# Mutating a minibinder against a Pseudomonadota ATPase

The target is an ATPase from Pseudomonadota, possibly a single domain of it.

Target sequence: MQRFYQNAKLGLIEDINNFGIFLDTKPLKTPQKKLFTIPCLKLAEMICEEWNSQDEIIIPSTMPLTRIGYTALDQIEPNRSLYEQQISRYLITDTLCYRVAHPIELAKIQDNTWSPLLTWVEKEFGIYLKETYGVVAIDQPMRSIKKVNDILMGLSIWELSGLLLSVRISGSLVVGLGMYKNYLDADEAFKVSEVERTWQIKRWGEDSEIQEIRRKIKGDFLAAENFFEAISI

Starting binder: DEELEAFLIFLLKYLRRDYMRERKPHQLLELLKSVASKNKKYKKYLIGYLKLLAKIAGGEFSEDINALIKSLEKQ

The two are predicted to dock like this:
């Protein structure tokens, strides 16, 4: 899509702490035609900058905060329980719980990198997770699933949207919660979630397609970090 | 054999993430189907993992995963 506006500006919509993005004189709307209202100034400023930073062609992949906001308003708000279930079910397939027995060098890297995070999530949230080795599927304790569900019920649609992104790009609810609590930054979250691929690249090299994918993932982790920082103010 | 197990873990974890992010789940399913067809020894483990993936997948992707599971169970 070609850029059709000269400036993006903030404006108040309705009451204090309800911010809109104005493309010239028109308020930005979501793809579902909802008025794009943002509940905090810092996030609104960063989204406004995404729209101002576009060149002649609008490139949605450079606008991750806008997309997180679209998800919050268009997807999560009308279907909250569906997305809470999607997020909580990542606990069952959390990448930090599915480890290799061999080769032993990779197994040691997984243990050194991931076990501290499993310890942290238990201490921080009371969530205990079991580990498995090889490709054997496991069921996580129902008590841990219940604790996750209780946490998710208390989050805003904005917190849920940021968490959904973090969980999807990492494959891990633990990593997502780590980012939400500022326990992990974007670089740490990337390294944690990419342990096996980094090990594989050292052994067999990296092609340009994988390099491009990893660059996009790094950008998404940075977006999630920036999003969580903006909504915590 | 140990290399194959590590490779299957890479397929199930990293390809799932990349395809869910890029919204190309069918390419992942075709790859998993091919692997399962060529290696009977790992088929039951792949079915177990696919059942867990179906629990977090939404809509059409979950249905596609379940169809693959049924196909593999008939072999």
């Amino acid at each position: 899509m070609q850029r059709f506006y000269q400036n993006a500006k903030l404006g108040l919509i309705e009451d204090i702490n309800n911010f809109g993005i104005f493309l010239d004189t028109k308020p930005l709307k979501t793809p579902q035609k909802k008025l794009f209202t943002i509940p905090c100034l810092k996030l609104a400023e960063m989204i406004c900058e995404e729209w101002n930073s576009q060149d002649e062609i609008i490139i949605p992949s450079t606008m991750p905060l806008t997309r997180i906001g679209y998800t919050a308003l268009d997807q999560i708000e009308p279907n909250r329980s569906l997305y809470e279930q999607q997020i909580s079910r990542y606990l069952i397939t959390d990448t930090l719980c599915y480890r290799v027995a061999h080769p032993i060098e990779l197994a040691k890297i997984q243990d050194n990198t991931w076990s501290p995070l499993l310890t942290w999530v238990e201490k921080e949230f009371g969530i205990y997770l079991k580990e498995t080795y090889g490709v054997v599927a496991i069921d996580q304790p129902m008590r841990s699933i219940k604790k996750v569900n209780d946490i998710l019920m208390g989050l805003s649609i904005w917190e849920l949207s940021g968490l959904l992104l973090s969980v999807r790009i990492s494959g891990s609810l633990v990593v997502g919660l780590g980012m939400y609590k500022n326990y992990l930054d974007a670089d740490e979250a990337f390294k944690v979630s990419e342990v096996e691929r980094t090990w594989q690249i050292k052994r067999w090299g990296e092609d340009s397609e994988i390099q491009e994918i990893r660059r996009k993932i790094k950008g998404d982790f940075l977006a999630a970090e920036n999003f969580f920082e903006a909504i915590s103010i | 054999d140990e290399e194959l197990e590590a490779f299957l873990i890479f397929l199930l974890k990293y390809l799932r993430r990349d395809y869910m992010r890029e919204r190309k789940p069918h390419q992942l399913l075709e790859l998993l189907k091919s692997v399962a067809s060529k290696n009977k020894k790992y088929k039951k483990y792949l079915i177990g993992y696919l059942k867990l993936l179906a629990k977090i997948a939404g809509g059409e992707f979950s249905e596609d995963i379940n169809a693959l599971i049924k196909s593999l169970e008939k072999q």

All structures here are computed, so every effect on binding is a prediction rather than a measurement.

## Round 1: Glu22 to Asp, Lys55 to Asp

These binder mutations, in a loop and helix 3 respectively, leave predicted binding about the same. Neither version docks convincingly, so there are no contacts to compare. The starting design remains the current lead.

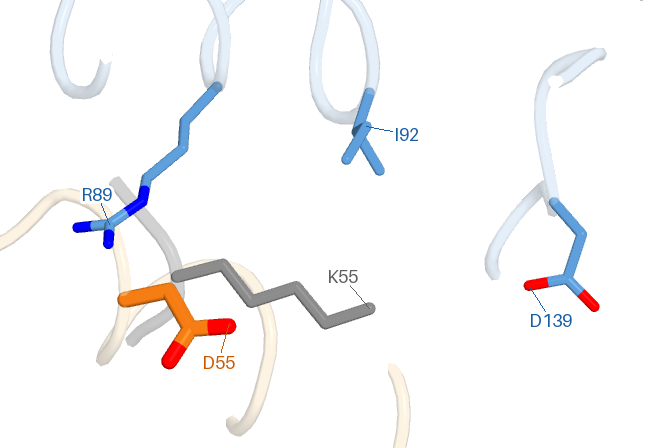
Binder Lys55 to Asp near target Arg89, Ile92 and Asp139, with the old side chain gray, the new one orange and target residues blue. Here and below, any dashes link polar atoms that lie close in one sampled model; some don't hold up in repeat predictions, and the text doesn't count them.

## Round 2: Ile9 to Gln

This helix 1 mutation makes no real difference to predicted binding. Gln9 rests against target Val100, whereas the isoleucine version has no reliable placement. The contact brings no advantage, and Ile9 stays.

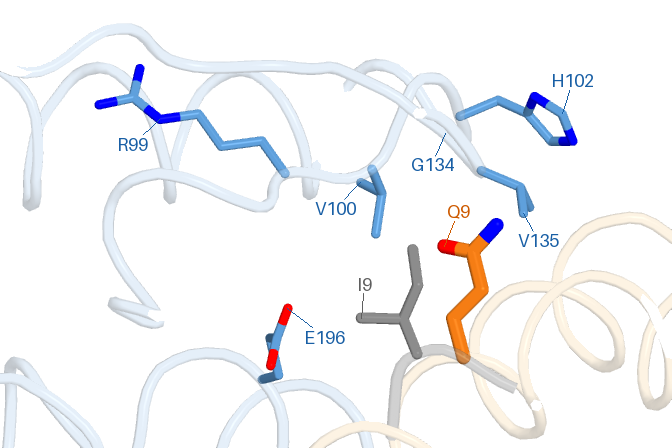
Ile9 to Gln, with target Arg99, Val100, Gly134 and Glu196.

## Round 3: Lys13 to Thr

Threonine at this helix 1 position is predicted to weaken binding. It removes length and positive charge, but with both poses uncertain, contacts cannot explain the loss. Lys13 is retained.

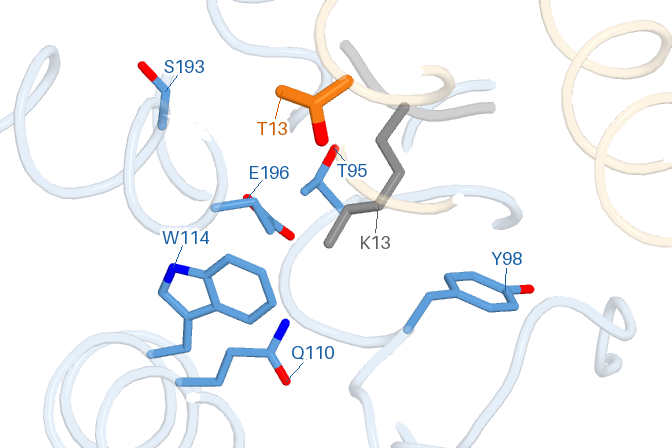
Lys13 to Thr, with target Thr95, Tyr98 and Glu196.

## Round 4: Arg21 to Thr, Tyr49 to Asn

The pair is predicted to strengthen binding and becomes the current lead. The previously uncertain pose now settles: Asn49 in helix 3 hydrogen-bonds to the backbone of target Val135 and packs against Ala137, while loop residue Thr21 grazes target Arg168. A small amide plausibly suits that exposed backbone, though either mutation could be responsible.

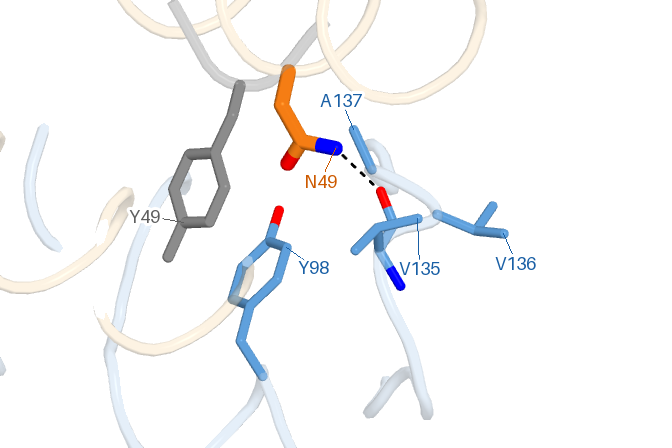
Tyr49 to Asn, with target Val135, Val136 and Ala137.

## Round 5: Tyr45 to Asp

This helix 3 mutation is also predicted to strengthen binding, and it carries forward. Aspartate lies against target Val135 and Val136 just as tyrosine does, so the ring seems dispensable. Binder Arg16 gains a hydrogen bond to target Thr93, but the local contacts do not explain the improvement.

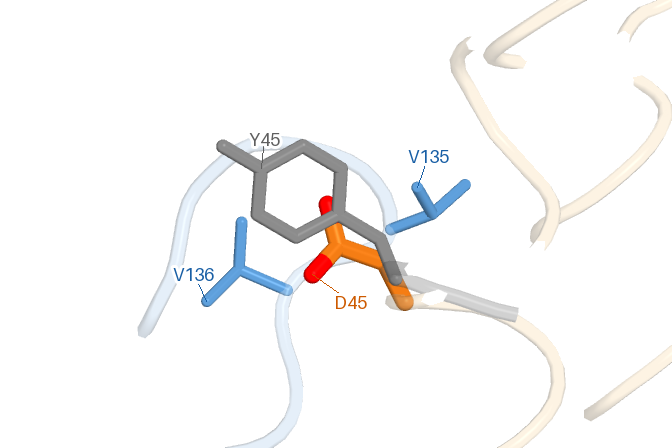
Tyr45 to Asp, with target Val135 and Val136.

## Round 6: Glu3 to Gly, Lys13 to Pro, Lys55 to Thr

Together these are predicted to weaken binding greatly, and all are discarded. In the current lead, Lys13 hydrogen-bonds to target Thr95 and the Tyr98 backbone and forms a salt bridge with Glu196. Glu3 pairs with target Arg203, and Lys55 brushes target Arg89. The mutant has no dependable pose. Besides removing charges, glycine and proline may destabilize helix 1.

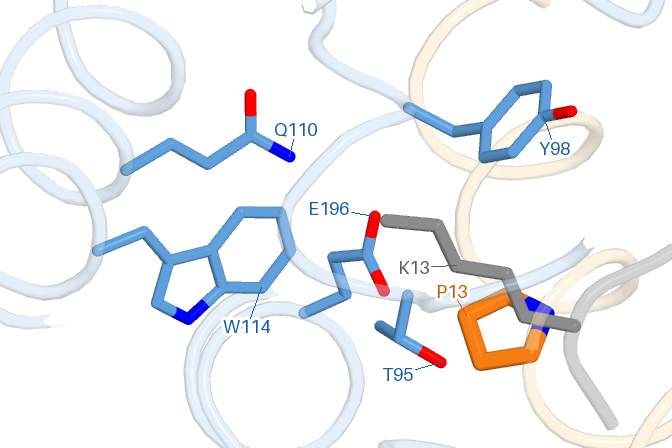
Lys13 to Pro, with target Thr95, Tyr98 and Glu196.

## Round 7: Ile9 to His, Leu53 to Arg

Binding is predicted to strengthen, making this the current lead. Ile9 only packs against target Val100, Gly134 and Val135. His9 lies along target Tyr98, Arg99 and Val100, hydrogen-bonding to Glu196 and the backbones of Arg99 and Gly134. In helix 3, Arg53 touches target Thr93 more lightly than leucine does, and binder Glu3 and Arg16 lose polar contacts. A ring that both packs and hydrogen-bonds is the likelier source of the gain, though it is not tested alone.

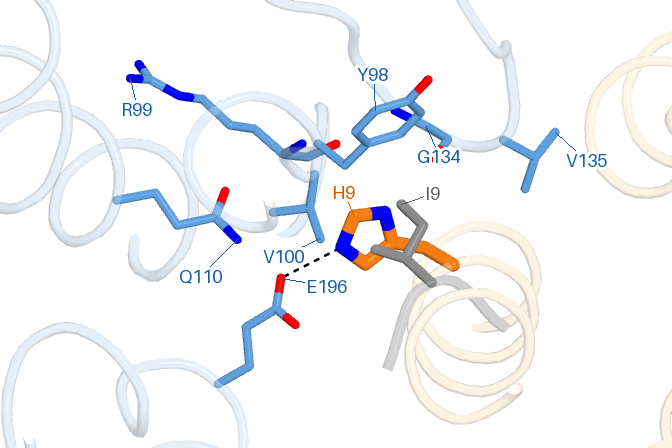
Ile9 to His, with target Tyr98, Arg99, Val100, Gly134 and Glu196.

## Round 8: Leu12 to Trp, Glu22 to Leu

This combination is predicted to weaken binding sharply and is dropped. Leu12 in helix 1 sits against target Val135, which tryptophan hardly reaches, while position 22 makes no lasting contact either way. Binder Tyr14 also loses its hydrogen bond to target Gln200. The bulky indole may fit poorly and shift the interface.

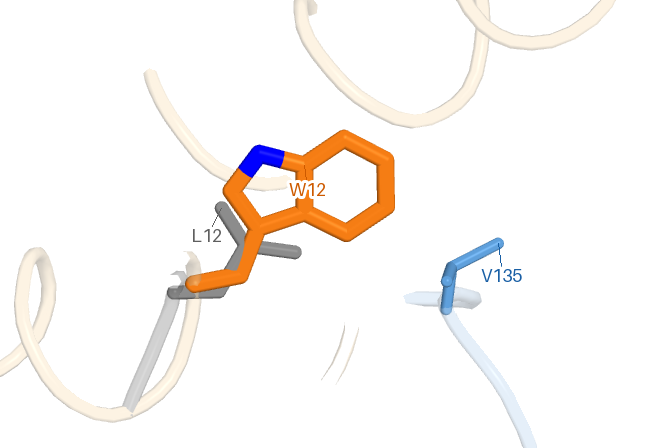
Leu12 to Trp, with target Val135.

## Round 9: Met20 to Leu, Lys24 to Gln, Lys55 to Pro

All three join the current lead, as the set is predicted to strengthen binding. Pro55 packs against target Arg89, where lysine has no stable contact, and neighboring Ile56 gains contact with target Tyr90. Loop position 20 gives up a faint touch on target Arg197, and position 24 in helix 2 stays unengaged. Removing a positive charge near Arg89 may contribute, though it brings no gain in round 1.

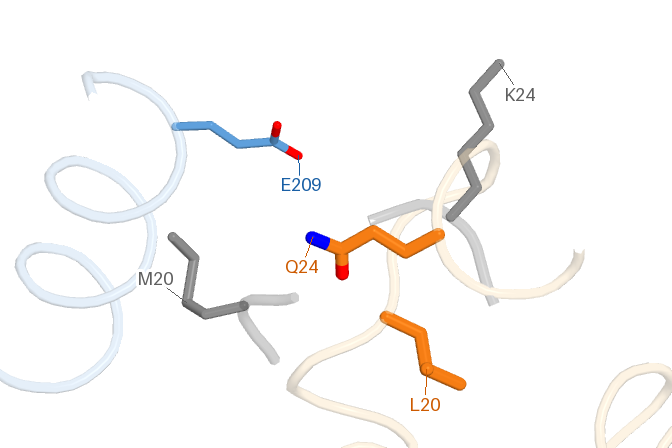
Met20 to Leu and Lys24 to Gln near target Glu209, with the old binder laid onto the new pose.

## Round 10: Glu5 to Asn, His9 to Lys, Phe10 to Ser

These helix 1 mutations are predicted to weaken binding severely, and none is kept. Phe10 packs among target Val100, Leu106, Glu196 and Gln200, whereas serine offers only a hydrogen bond to Gln200. Lys9 forfeits histidine's bond to target Glu196. Both Asn5 and Lys9 find new hydrogen bonds to the target backbone, but these apparently cannot make up for losing the rings.

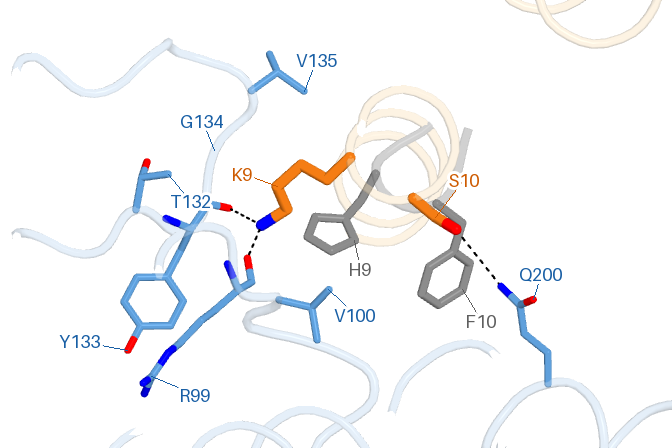
His9 to Lys and Phe10 to Ser, with target Val100, Tyr133, Gly134 and Gln200.

## Round 11: Lys74 to Ala

Predicted binding is essentially unchanged. Neither residue engages the target from this helix 4 position, and the current lead stands.

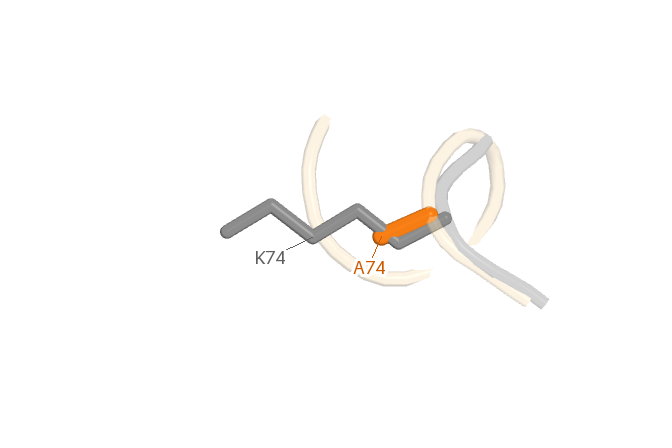
Lys74 to Ala, with no target residue close enough to draw.

## Round 12: Arg23 to His, Leu52 to Ser, Arg53 to Met

The trio is predicted to weaken binding and is set aside. In helix 3, Ser52 only skims target Ile92, against which leucine packs, and Met53 loses arginine's contact with target Thr93. His23 in helix 2 gives up a light touch on target Glu209. Reduced packing along helix 3 may outweigh the new hydrogen bonds from binder Arg17 to the target backbone.

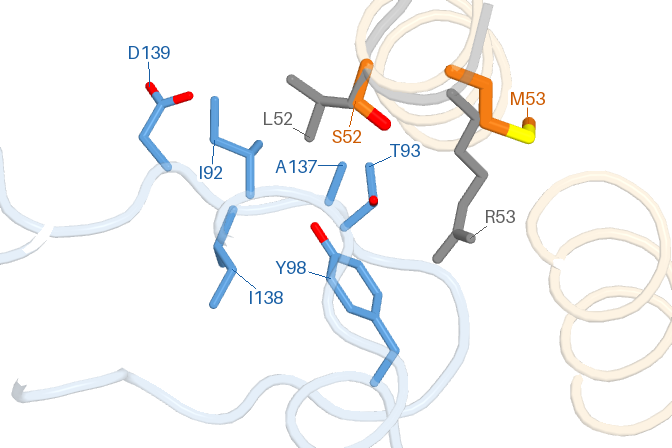
Leu52 to Ser and Arg53 to Met, with target Ile92 and Thr93.

## Round 13: Glu5 to Ser, Lys13 to Asn, Asn49 to Val

Here binding is predicted to weaken markedly, so the current lead holds. Asn13 hydrogen-bonds to target Glu196 but lacks lysine's salt bridge and its contacts with Thr95 and Tyr98. Val49 still packs on target Ala137, yet its side chain cannot hydrogen-bond to the Val135 backbone. Ser5 loosens contact with target Gly134. The lost polar anchors probably matter most.

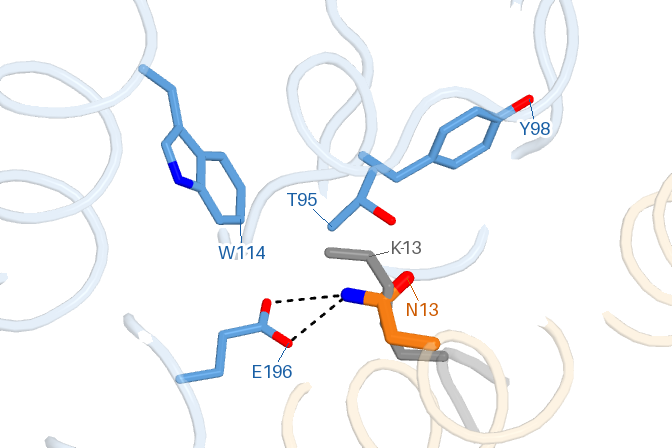
Lys13 to Asn, with target Thr95, Tyr98 and Glu196.

## Round 14: Leu12 to Val, Leu52 to Lys, Ile56 to Thr

These mutations are predicted to weaken binding and are not adopted. Val12 falls short of target Val135, and Thr56 keeps target Arg89 and Tyr90 but loses Thr93. Lys52 maintains contact with target Ile92 and adds Ala137, Ile138 and a salt bridge to Asp139. Those additions seemingly fail to offset the trimmed hydrophobic side chains.

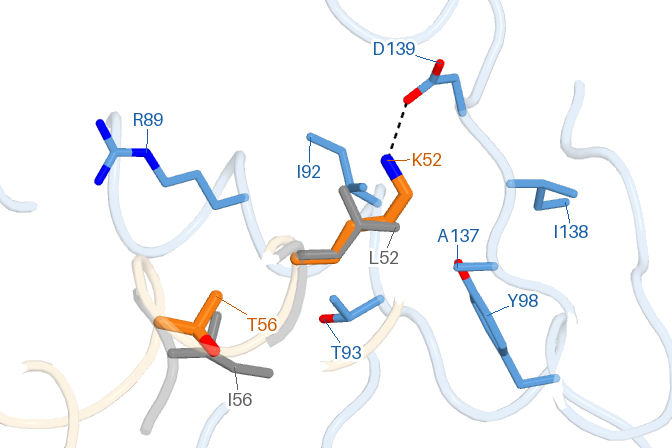
Leu52 to Lys and Ile56 to Thr, with target Arg89, Ile92, Thr93 and Asp139.

## Round 15: Lys13 to Asn, Gly48 to Met, Asn49 to Trp

This set, too, is predicted to weaken binding and is left behind. Asn13 again retains only a hydrogen bond to target Glu196. Met48 packs against target Ala137 and Ile138, where glycine scarcely touches, and Trp49 spreads over Thr93, Tyr98 and Ala137 while losing the Val135 backbone bond. Extra bulk appears not to replace the polar contacts.

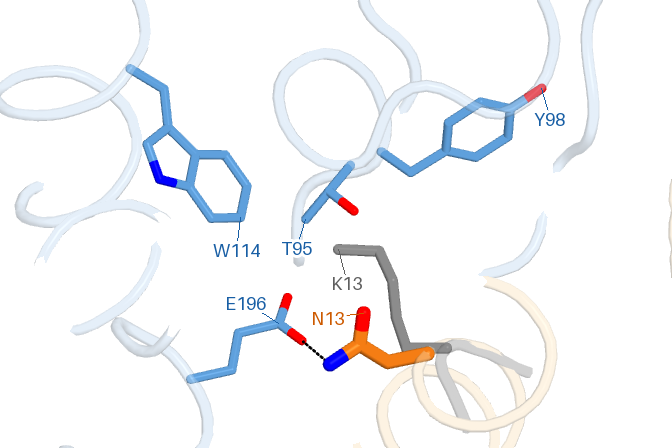
Lys13 to Asn, beside target Thr95, Tyr98, Trp114 and Glu196.

## Round 16: Glu5 to Met

Methionine has little effect on predicted binding, so Glu5 stays. Both side chains lie against target Gly134, suggesting that this contact does not require a charge.

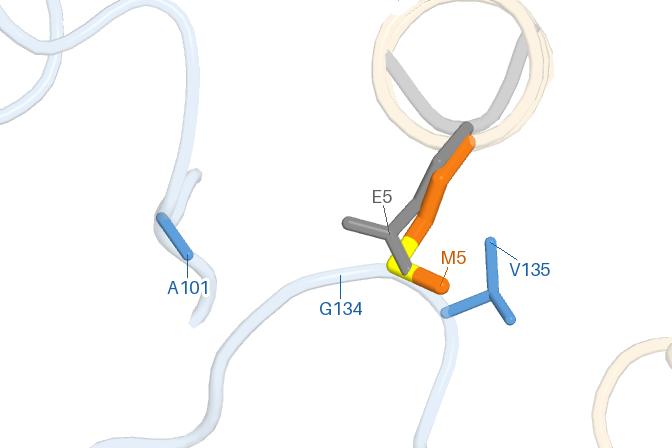
Glu5 to Met, with target Ala101, Gly134 and Val135.

## Round 17: Tyr19 to Val, Gln27 to Arg, Gly48 to Asn

The combination is predicted to strengthen binding and becomes the current lead. Loop residue Tyr19 packs against target Arg197 and Ile217. Val19 instead nestles against Ile169 and Ile217 and makes a backbone hydrogen bond with Arg197, against which binder Tyr14 now packs. Position 27 in helix 2 remains unengaged, and Asn48, like glycine, only brushes target Ala137. The compact valine may seat the loop better, though its effect is not isolated.

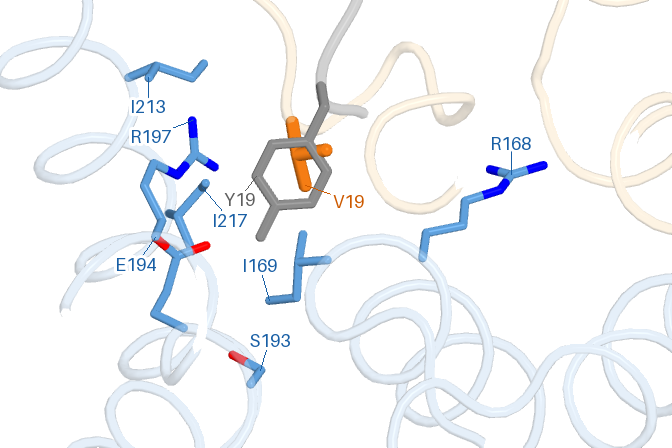
Tyr19 to Val, with target Ile169, Arg197 and Ile217.

## The final design

The best design combines the mutations from rounds 4, 5, 7, 9 and 17. It is predicted to bind far more strongly than the starting binder, with a confidently modeled interface.

Final binder: DEELEAFLHFLLKYLRRDVLTERQPHRLLELLKSVASKNKKYKKDLINNLKLRAPIAGGEFSEDINALIKSLEKQ

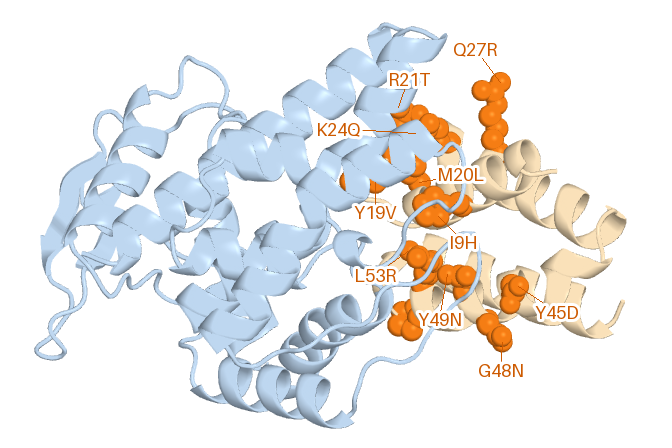
The final complex, with the target pale blue, the binder pale orange and side chains that differ from the start as orange spheres.

## What this target wants from a binder

On binder helix 1, the predictions favor a long, positive Lys13 reaching target Thr95, Tyr98 and Glu196, a hydrogen-bonding His9 beside target Gly134 and Glu196, and an aromatic Phe10 against target Val100 and Leu106. A medium-sized hydrophobic Leu12 suits target Val135. In the following loop, a compact Val19 fits against target Ile169 and Ile217.

On helix 3, they favor small polar residues along target Val135 to Ala137: Asp45 for close contact and Asn49 for its hydrogen bond to the backbone. Leu52, Arg53, Pro55 and Ile56 supply packing against the target helix spanning Arg89 to Thr93.

The predictions argue against replacing Lys13, removing the rings at positions 9 and 10, resizing Leu12, losing the Asn49 amide or trimming the hydrophobic residues at 52 and 56. Apart from Lys13, these cautions rest entirely on grouped mutations, so individual contributions remain uncertain.